Q: The target is a TIGR02449 family protein from Cyanobacteriota, possibly a single domain: MSEISELTSLEQATLQELAETIAELEQYRERLENDTLLMAQRAKISKSQALASLKPQLDRIDAQLEALRQQHVTLVEGQ

The starting binder is a nanobody: EVQLVESGGGLVQAGGSLRLSCVASGITISGNLLAWYRQPPGNERDWVATILEKSTLYADSVKGRFTVSRDNAKNTLYLQMNSLEPEDTATYYCWDLLTGIWGQGTLVTVSS

Folding the sequences together gives this model.
Amino acid sequence: MSEISELTSLEQATLQELAETIAELEQYRERLENDTLLMAQRAKISKSQALASLKPQLDRIDAQLEALRQQHVTLVEGQ
Amino acid sequence: EVQLVESGGGLVQAGGSLRLSCVASGITISGNLLAWYRQPPGNERDWVATILEKSTLYADSVKGRFTVSRDNAKNTLYLQMNSLEPEDTATYYCWDLLTGIWGQGTLVTVSS
Repeated sequence: MSEISELTSLEQATLQELAETIAELEQYRERLENDTLLMAQRAKISKSQALASLKPQLDRIDAQLEALRQQHVTLVEGQ
Repeated sequence: EVQLVESGGGLVQAGGSLRLSCVASGITISGNLLAWYRQPPGNERDWVATILEKSTLYADSVKGRFTVSRDNAKNTLYLQMNSLEPEDTATYYCWDLLTGIWGQGTLVTVSS
């Protein structure tokens, strides 16, 4: 196989680790958001206010996701 | 009041090993995203490792030498550092994603 068209086994392992971490962090973000909305519903408080209170956490998660996604793109394109 | 307290730093010869601890209080670390960062003298803070529930990810410079783990019963994050090099000299910090809180740091000095 041509090296031009394929990643090395080390690069493939790194891509797999990045993909798994991204997916887990995405799932973590979804759970955090859903749990917050459920809590707001049970406490009969505003969902928009509850999400606004969550914004610092979501911003930190989104910054991490952006960084990981960029690393993933860079590794794929740097082949 | 949320607190993260690192310990286990010290002076070690190159090729040696050291285990750092980060004890959390005021939060539960299980199911949380935690990370280790380090700040070499006179430099900016660099990412070292991240641990989620299932996944771990390491900076290329430490991969294969460092292992992050946690003990949920002790509410403690660990960093096992093997095959230490002088370039690993730094103050090591743990960080909690959910709160954005940093520990106070523990100094690791690796001599040649």

Where do they meet?

A: On a helical surface. The binder's CDR2 lies against target Glu17, Leu18, Thr21, Glu24 and Leu25, while CDR3 meets target Gln57, Arg60 and Ile61. Numbering is sequential along each chain, not an antibody scheme, and all substitutions are in the binder. Every structure and binding effect here is computed, not measured.

Q: Do asparagine 32 to arginine and glutamate 53 to arginine together strengthen or weaken the complex?

A: They are predicted to weaken it. In CDR2, Arg53 replaces a charge clash with target Glu24 by a salt bridge, but its backbone hydrogen bond moves to target Glu17 and the binder docks differently. In CDR1, Arg32 loses a faint contact with target Tyr28. Neither can be blamed alone.

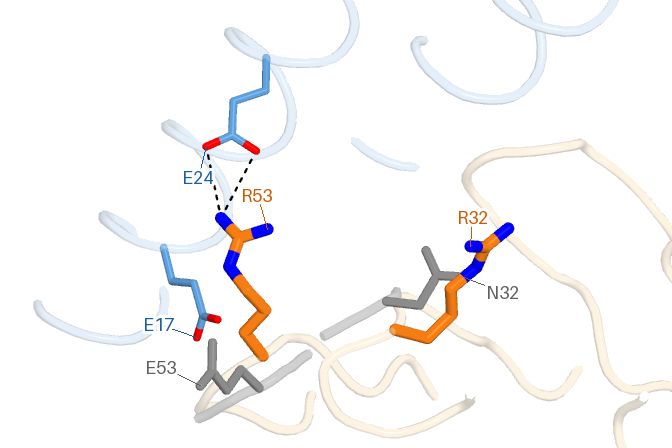
Arginines 32 and 53 with target Glu17 and Glu24, the old binder overlaid on the new pose; old side chains are gray, new ones orange and target residues blue. Here and below, any dashes link polar atoms that lie close in one sampled model; the text counts only contacts that most of the models share.

Q: Is the binder improved by asparagine 32 to arginine with tryptophan 95 to phenylalanine?

A: It appears not; predicted binding worsens. Trp95 in CDR3 rests against target Arg60, and a smaller ring may cover it less well, but no reliable pose emerges to show this.

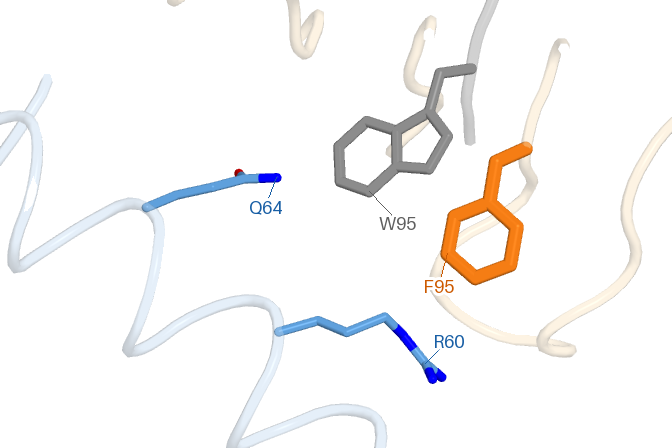
Tryptophan 95 to phenylalanine, with target Arg60 and Gln64.

Q: Quick check on glycine 100 to aspartate: gain, loss or wash?

A: A predicted wash, so it is set aside. Glycine in CDR3 only grazes target Arg60, whereas aspartate packs against it and forms a salt bridge. Elsewhere, binder Leu57 loses target Glu17 and binder Gly31 gains a backbone hydrogen bond to target Arg31.

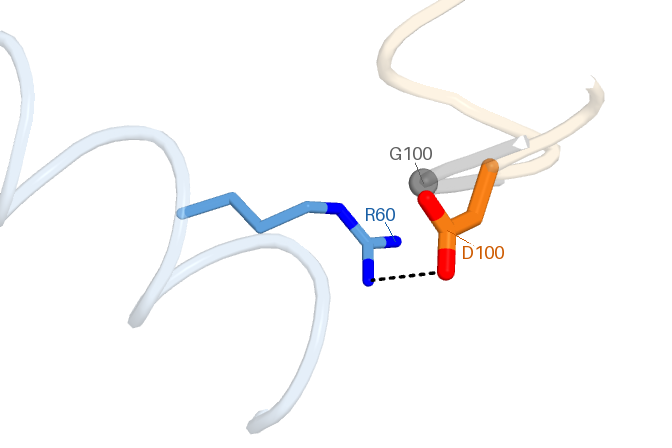
Glycine 100 to aspartate, with target Arg60.

Q: Does asparagine 32 to valine with glycine 100 to glutamine improve binding, or is it a liability?

A: A predicted liability. Both original residues hardly reach the target, and the variant has no dependable pose, so the contacts leave this unexplained.

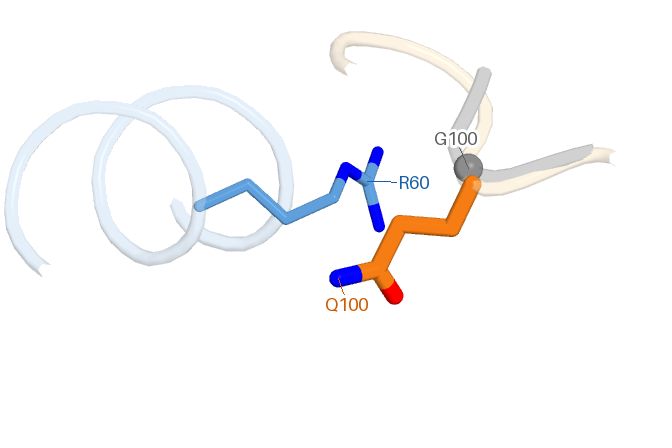
Glycine 100 to glutamine near target Arg60, overlaid on the earlier pose.

Q: Any binding penalty from lysine 54 to arginine?

A: None is predicted, and no bonus either. This CDR2 residue keeps its packing and backbone hydrogen bond with target Glu24. It adds a hydrogen bond to target Gln27, perhaps offset by nearing the positive target Arg31. The starting sequence stands.

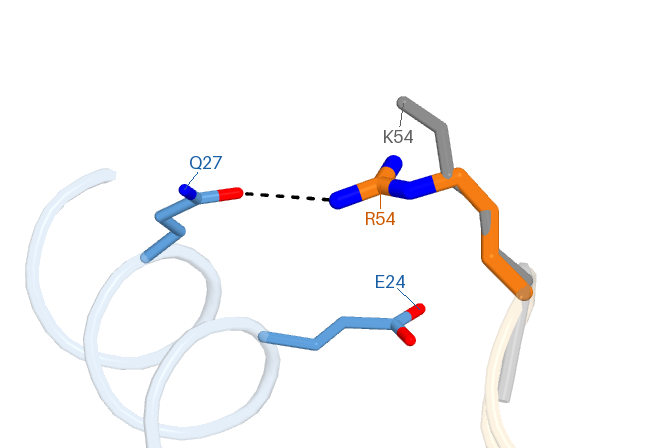
Lysine 54 to arginine, with target Glu24 and Gln27.

Q: Do lysine 54 to arginine and glycine 100 to aspartate together strengthen or weaken the complex?

A: They strengthen it in the prediction, and both carry forward. Asp100 pairs with target Arg60, and Arg54 reaches target Gln27, now without approaching target Arg31. Each was neutral alone, so the gain seems to need both.

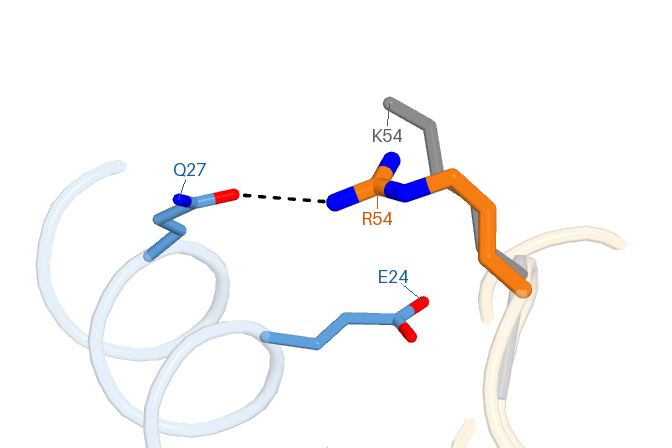
Lysine 54 to arginine in the paired variant, with target Glu24 and Gln27.

Q: Is that binder improved by leucine 33 to proline?

A: It appears so computationally, and proline joins the best design so far. This CDR1 position switches its packing from target Leu25 to Tyr28. Proline often sits well against aromatic rings and may also steady the loop.

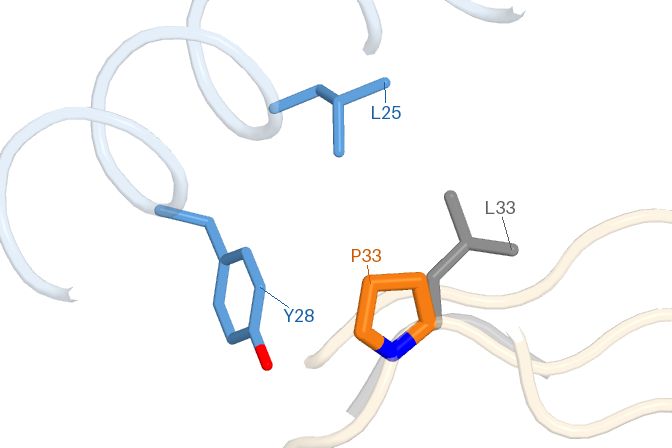
Leucine 33 to proline, with target Leu25 and Tyr28.

Q: Leucine 57 to alanine: gain, loss or wash?

A: A computed wash, so leucine stays. The shorter CDR2 side chain gives up target Glu17 and Leu18 but keeps Thr21. New contacts may compensate: binder Pro33, Tyr37 and Trp47 reach target Leu25, Gln64 and Leu68, respectively.

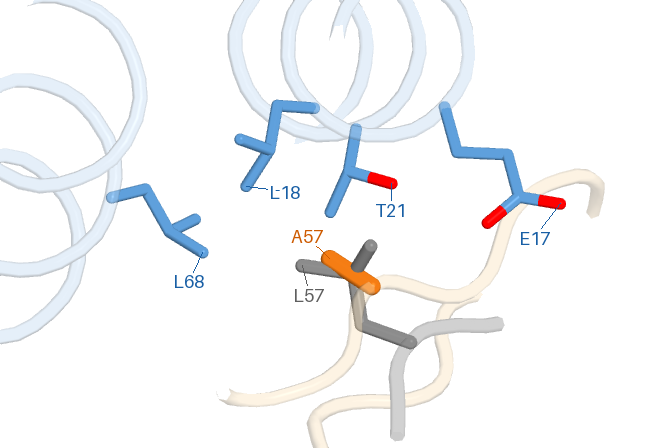
Leucine 57 to alanine, with target Glu17, Leu18, Thr21 and Leu68.

Q: Does leucine 52 to isoleucine help, or is it a liability?

A: It is a modelled liability. Both side chains lie against target Thr21, Glu24 and Leu25, and binder Glu53's charge clash even disappears, so the contacts do not explain it. Branching nearer the backbone may suit CDR2 poorly.

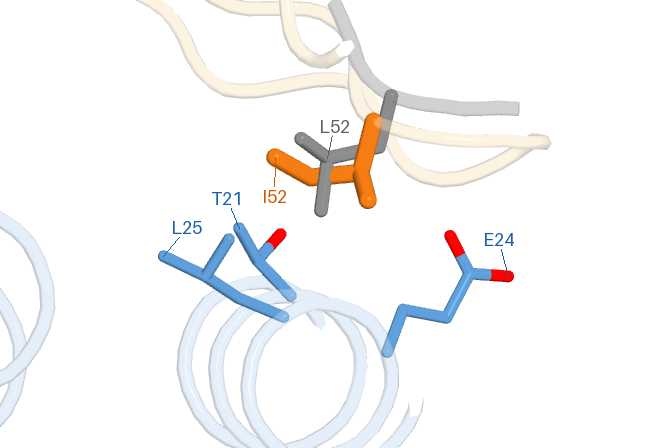
Leucine 52 to isoleucine, with target Thr21, Glu24 and Leu25.

Q: Any penalty from aspartate 100 to valine?

A: Yes, a large predicted one. Valine cannot form the salt bridge to target Arg60, and no trustworthy pose remains. Glycine managed without that bridge, so valine's branched, nonpolar shape may also fit badly.

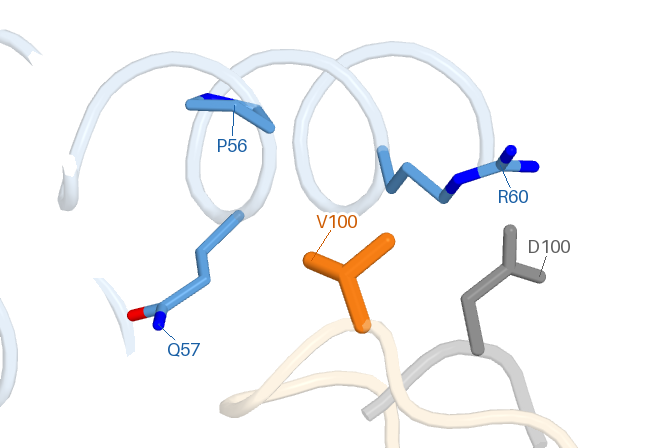
Aspartate 100 to valine, with target Pro56, Gln57 and Arg60.

Q: Do asparagine 32 to arginine, arginine 54 to leucine and serine 55 to arginine strengthen or weaken the complex?

A: They are predicted to weaken it greatly. Arg32 still only brushes target Tyr28, and Leu54 preserves the contacts with target Glu24. Arg55 gains a salt bridge to target Glu20 but loses serine's packing on target Thr21 and side-chain hydrogen bond to Glu24. That close fit may matter, though this step cannot isolate it.

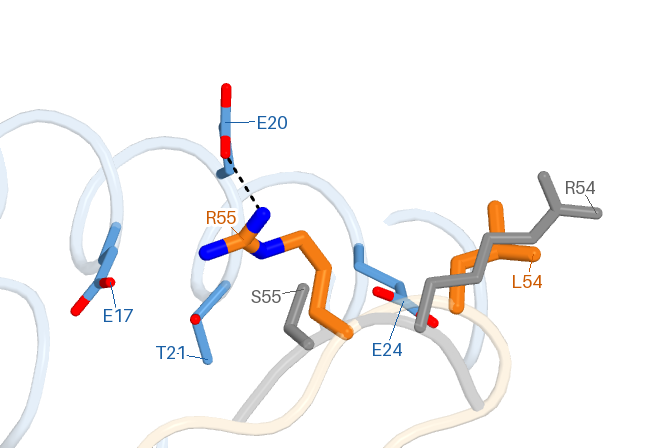
Serine 55 to arginine and arginine 54 to leucine, with target Glu17, Glu20, Thr21 and Glu24.

Q: Is the binder improved by glutamate 53 to histidine, leucine 57 to isoleucine and tryptophan 95 to histidine?

A: Apparently not; modelled binding worsens. His53 removes the clash with target Glu24, Ile57 trades target Glu17 and Leu18 for Leu68, and His95 stays against target Arg60. As the pose shifts, the binder gains contacts with target Gln64, but its Leu97 loses target Arg60 and Ile61, possibly the greater cost.

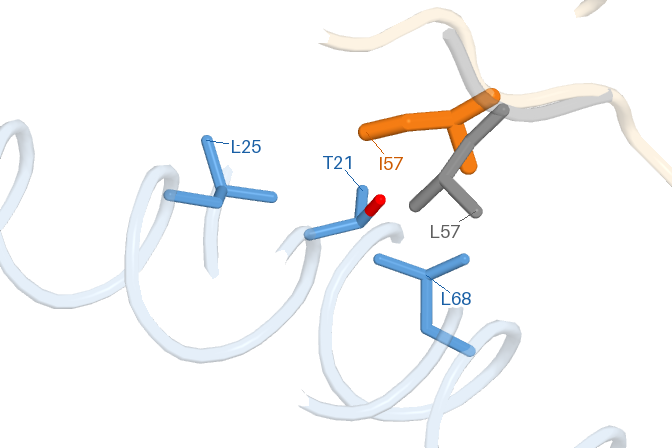
Leucine 57 to isoleucine, with target Thr21, Leu25 and Leu68 and the old binder overlaid on the new pose.

Q: Asparagine 32 to lysine, glutamate 53 to arginine and leucine 57 to alanine: gain, loss or wash?

A: A predicted gain, and all three enter the best design so far. Lys32 has no lasting contact. Arg53 keeps the backbone hydrogen bond to target Glu24 without the repulsion, and Ala57 moves onto target Leu68. In the shifted pose, binder Gly31 hydrogen-bonds to target Tyr28 and binder Tyr37 engages target Arg60 and Gln64, while binder Leu97 leaves Arg60 but keeps target Ile61. Ala57 alone was neutral and Arg53 appeared in a weaker variant, so credit goes to the combination.

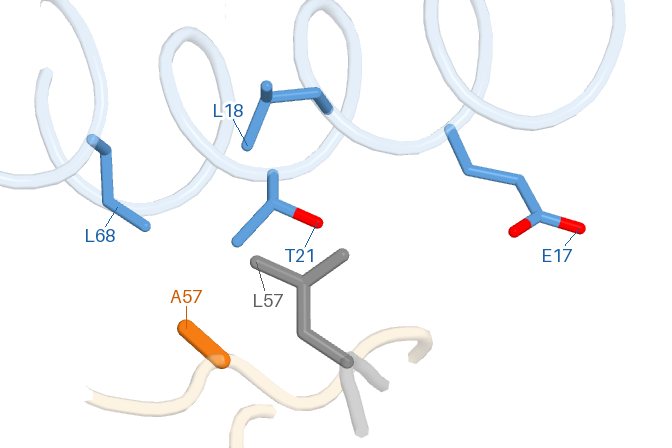
Leucine 57 to alanine in the triple variant, with target Glu17, Leu18, Thr21 and Leu68.

Q: Does leucine 97 to tyrosine improve binding, or is it a liability?

A: A severe liability, by prediction. Tyrosine keeps target Ile61, reaches Leu25 and hydrogen-bonds to Gln64, yet loses the backbone hydrogen bond to target Gln57. The larger ring may push CDR3 out of place.

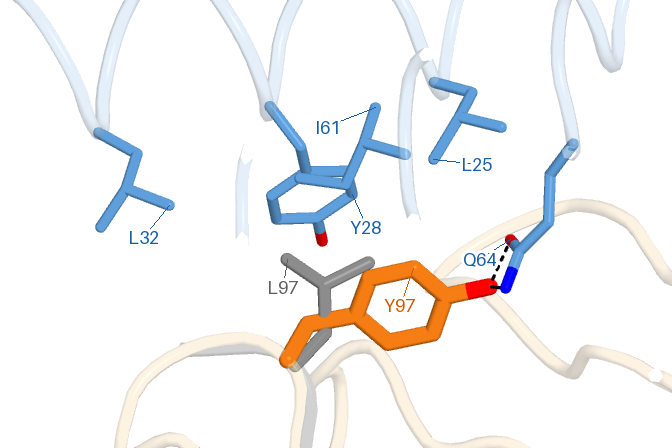
Leucine 97 to tyrosine, with target Leu25, Tyr28, Leu32, Ile61 and Gln64.

Q: Any penalty from leucine 52 to glycine with leucine 97 to proline?

A: Yes, a heavy one is expected, and no convincing pose is found. Glycine removes the side chain covering target Glu24, Leu25 and Tyr28. Proline constrains a backbone that had hydrogen-bonded to target Gln57. Either could be responsible.

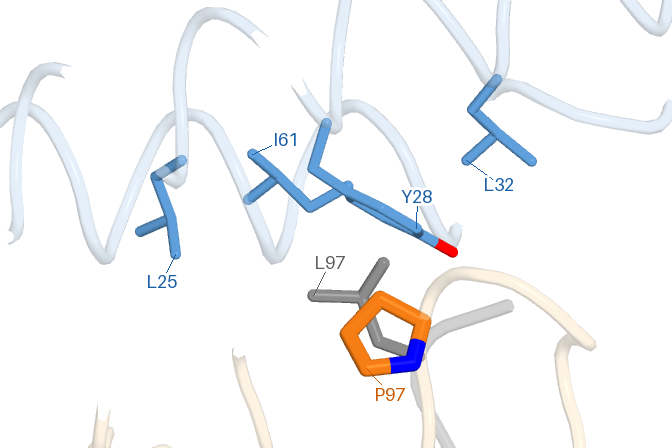
Leucine 97 to proline, with target Leu25, Tyr28, Leu32 and Ile61.

Q: Do alanine 57 to valine and aspartate 100 to glutamine strengthen or weaken the complex?

A: They weaken it sharply in the model. The binder docks differently, with Val57 moving from target Leu68 to Gln71, and Gln100 lying against target Tyr28 and Ile61. The lost salt bridge to target Arg60 is a plausible cause, though valine may contribute.

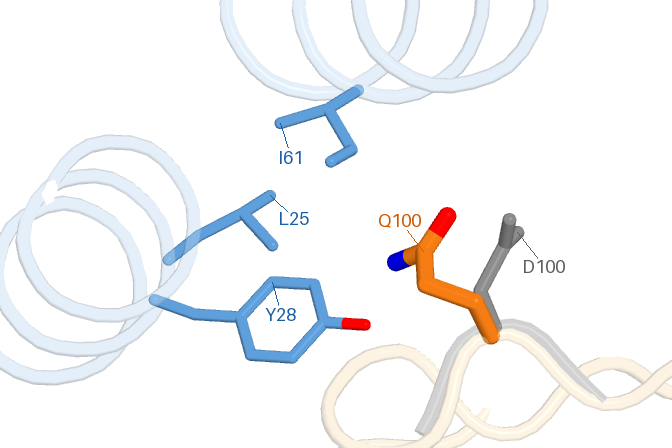
Aspartate 100 to glutamine, with target Leu25, Tyr28 and Ile61 and the old binder overlaid on the new pose.

Q: Is the binder improved by leucine 98 to lysine?

A: It appears not; predicted binding falls steeply. Lysine forms a salt bridge with target Glu24 but abandons leucine's packing on target Tyr28 and backbone hydrogen bond to target Gln57. The pose shifts, and binder Gly31 and Pro33 also lose Tyr28, suggesting that charge cannot replace this nonpolar contact.

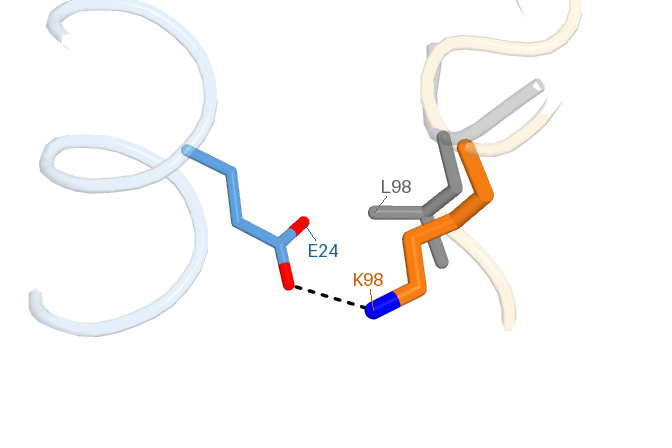
Leucine 98 to lysine, with target Glu24 and the old binder overlaid on the new pose.

Q: Which design is best overall?

A: The one carrying Lys32, Pro33, Arg53, Arg54, Ala57 and Asp100, predicted to bind far better than the start and with a confidently modelled interface: EVQLVESGGGLVQAGGSLRLSCVASGITISGKPLAWYRQPPGNERDWVATILRRSTAYADSVKGRFTVSRDNAKNTLYLQMNSLEPEDTATYYCWDLLTDIWGQGTLVTVSS

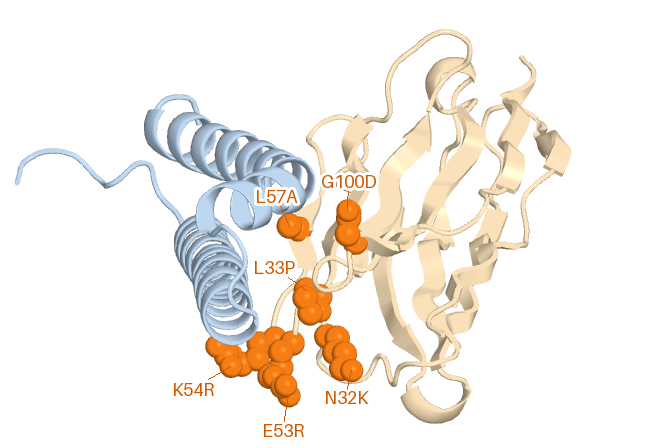
The final complex, with the target pale blue, the binder pale orange and side chains that differ from the start as orange spheres.

Q: What does this target want from a binder?

A: The predictions favor nonpolar packing around target Leu25, Tyr28 and Ile61, supplied by proline at binder position 33 and leucines at 52, 97 and 98. Target Glu24 takes hydrogen bonds from the binder's backbone at 53 and 54 and from a small serine at 55. Target Arg60 suits aspartate at 100, with Trp95 alongside, while the backbone at 97 and 98 holds target Gln57. Binder Tyr37, Trp47 and Thr50 meet target Gln64, and Tyr58, Asp60 and Lys63 extend the interface to target Gln71. The arginines at 53 and 54, Lys32 and Ala57 are favored only in combinations.

The predictions argue against isoleucine at 52, tyrosine at 97, lysine at 98 and valine at 100, and against trading snug packing or backbone hydrogen bonds for a new salt bridge.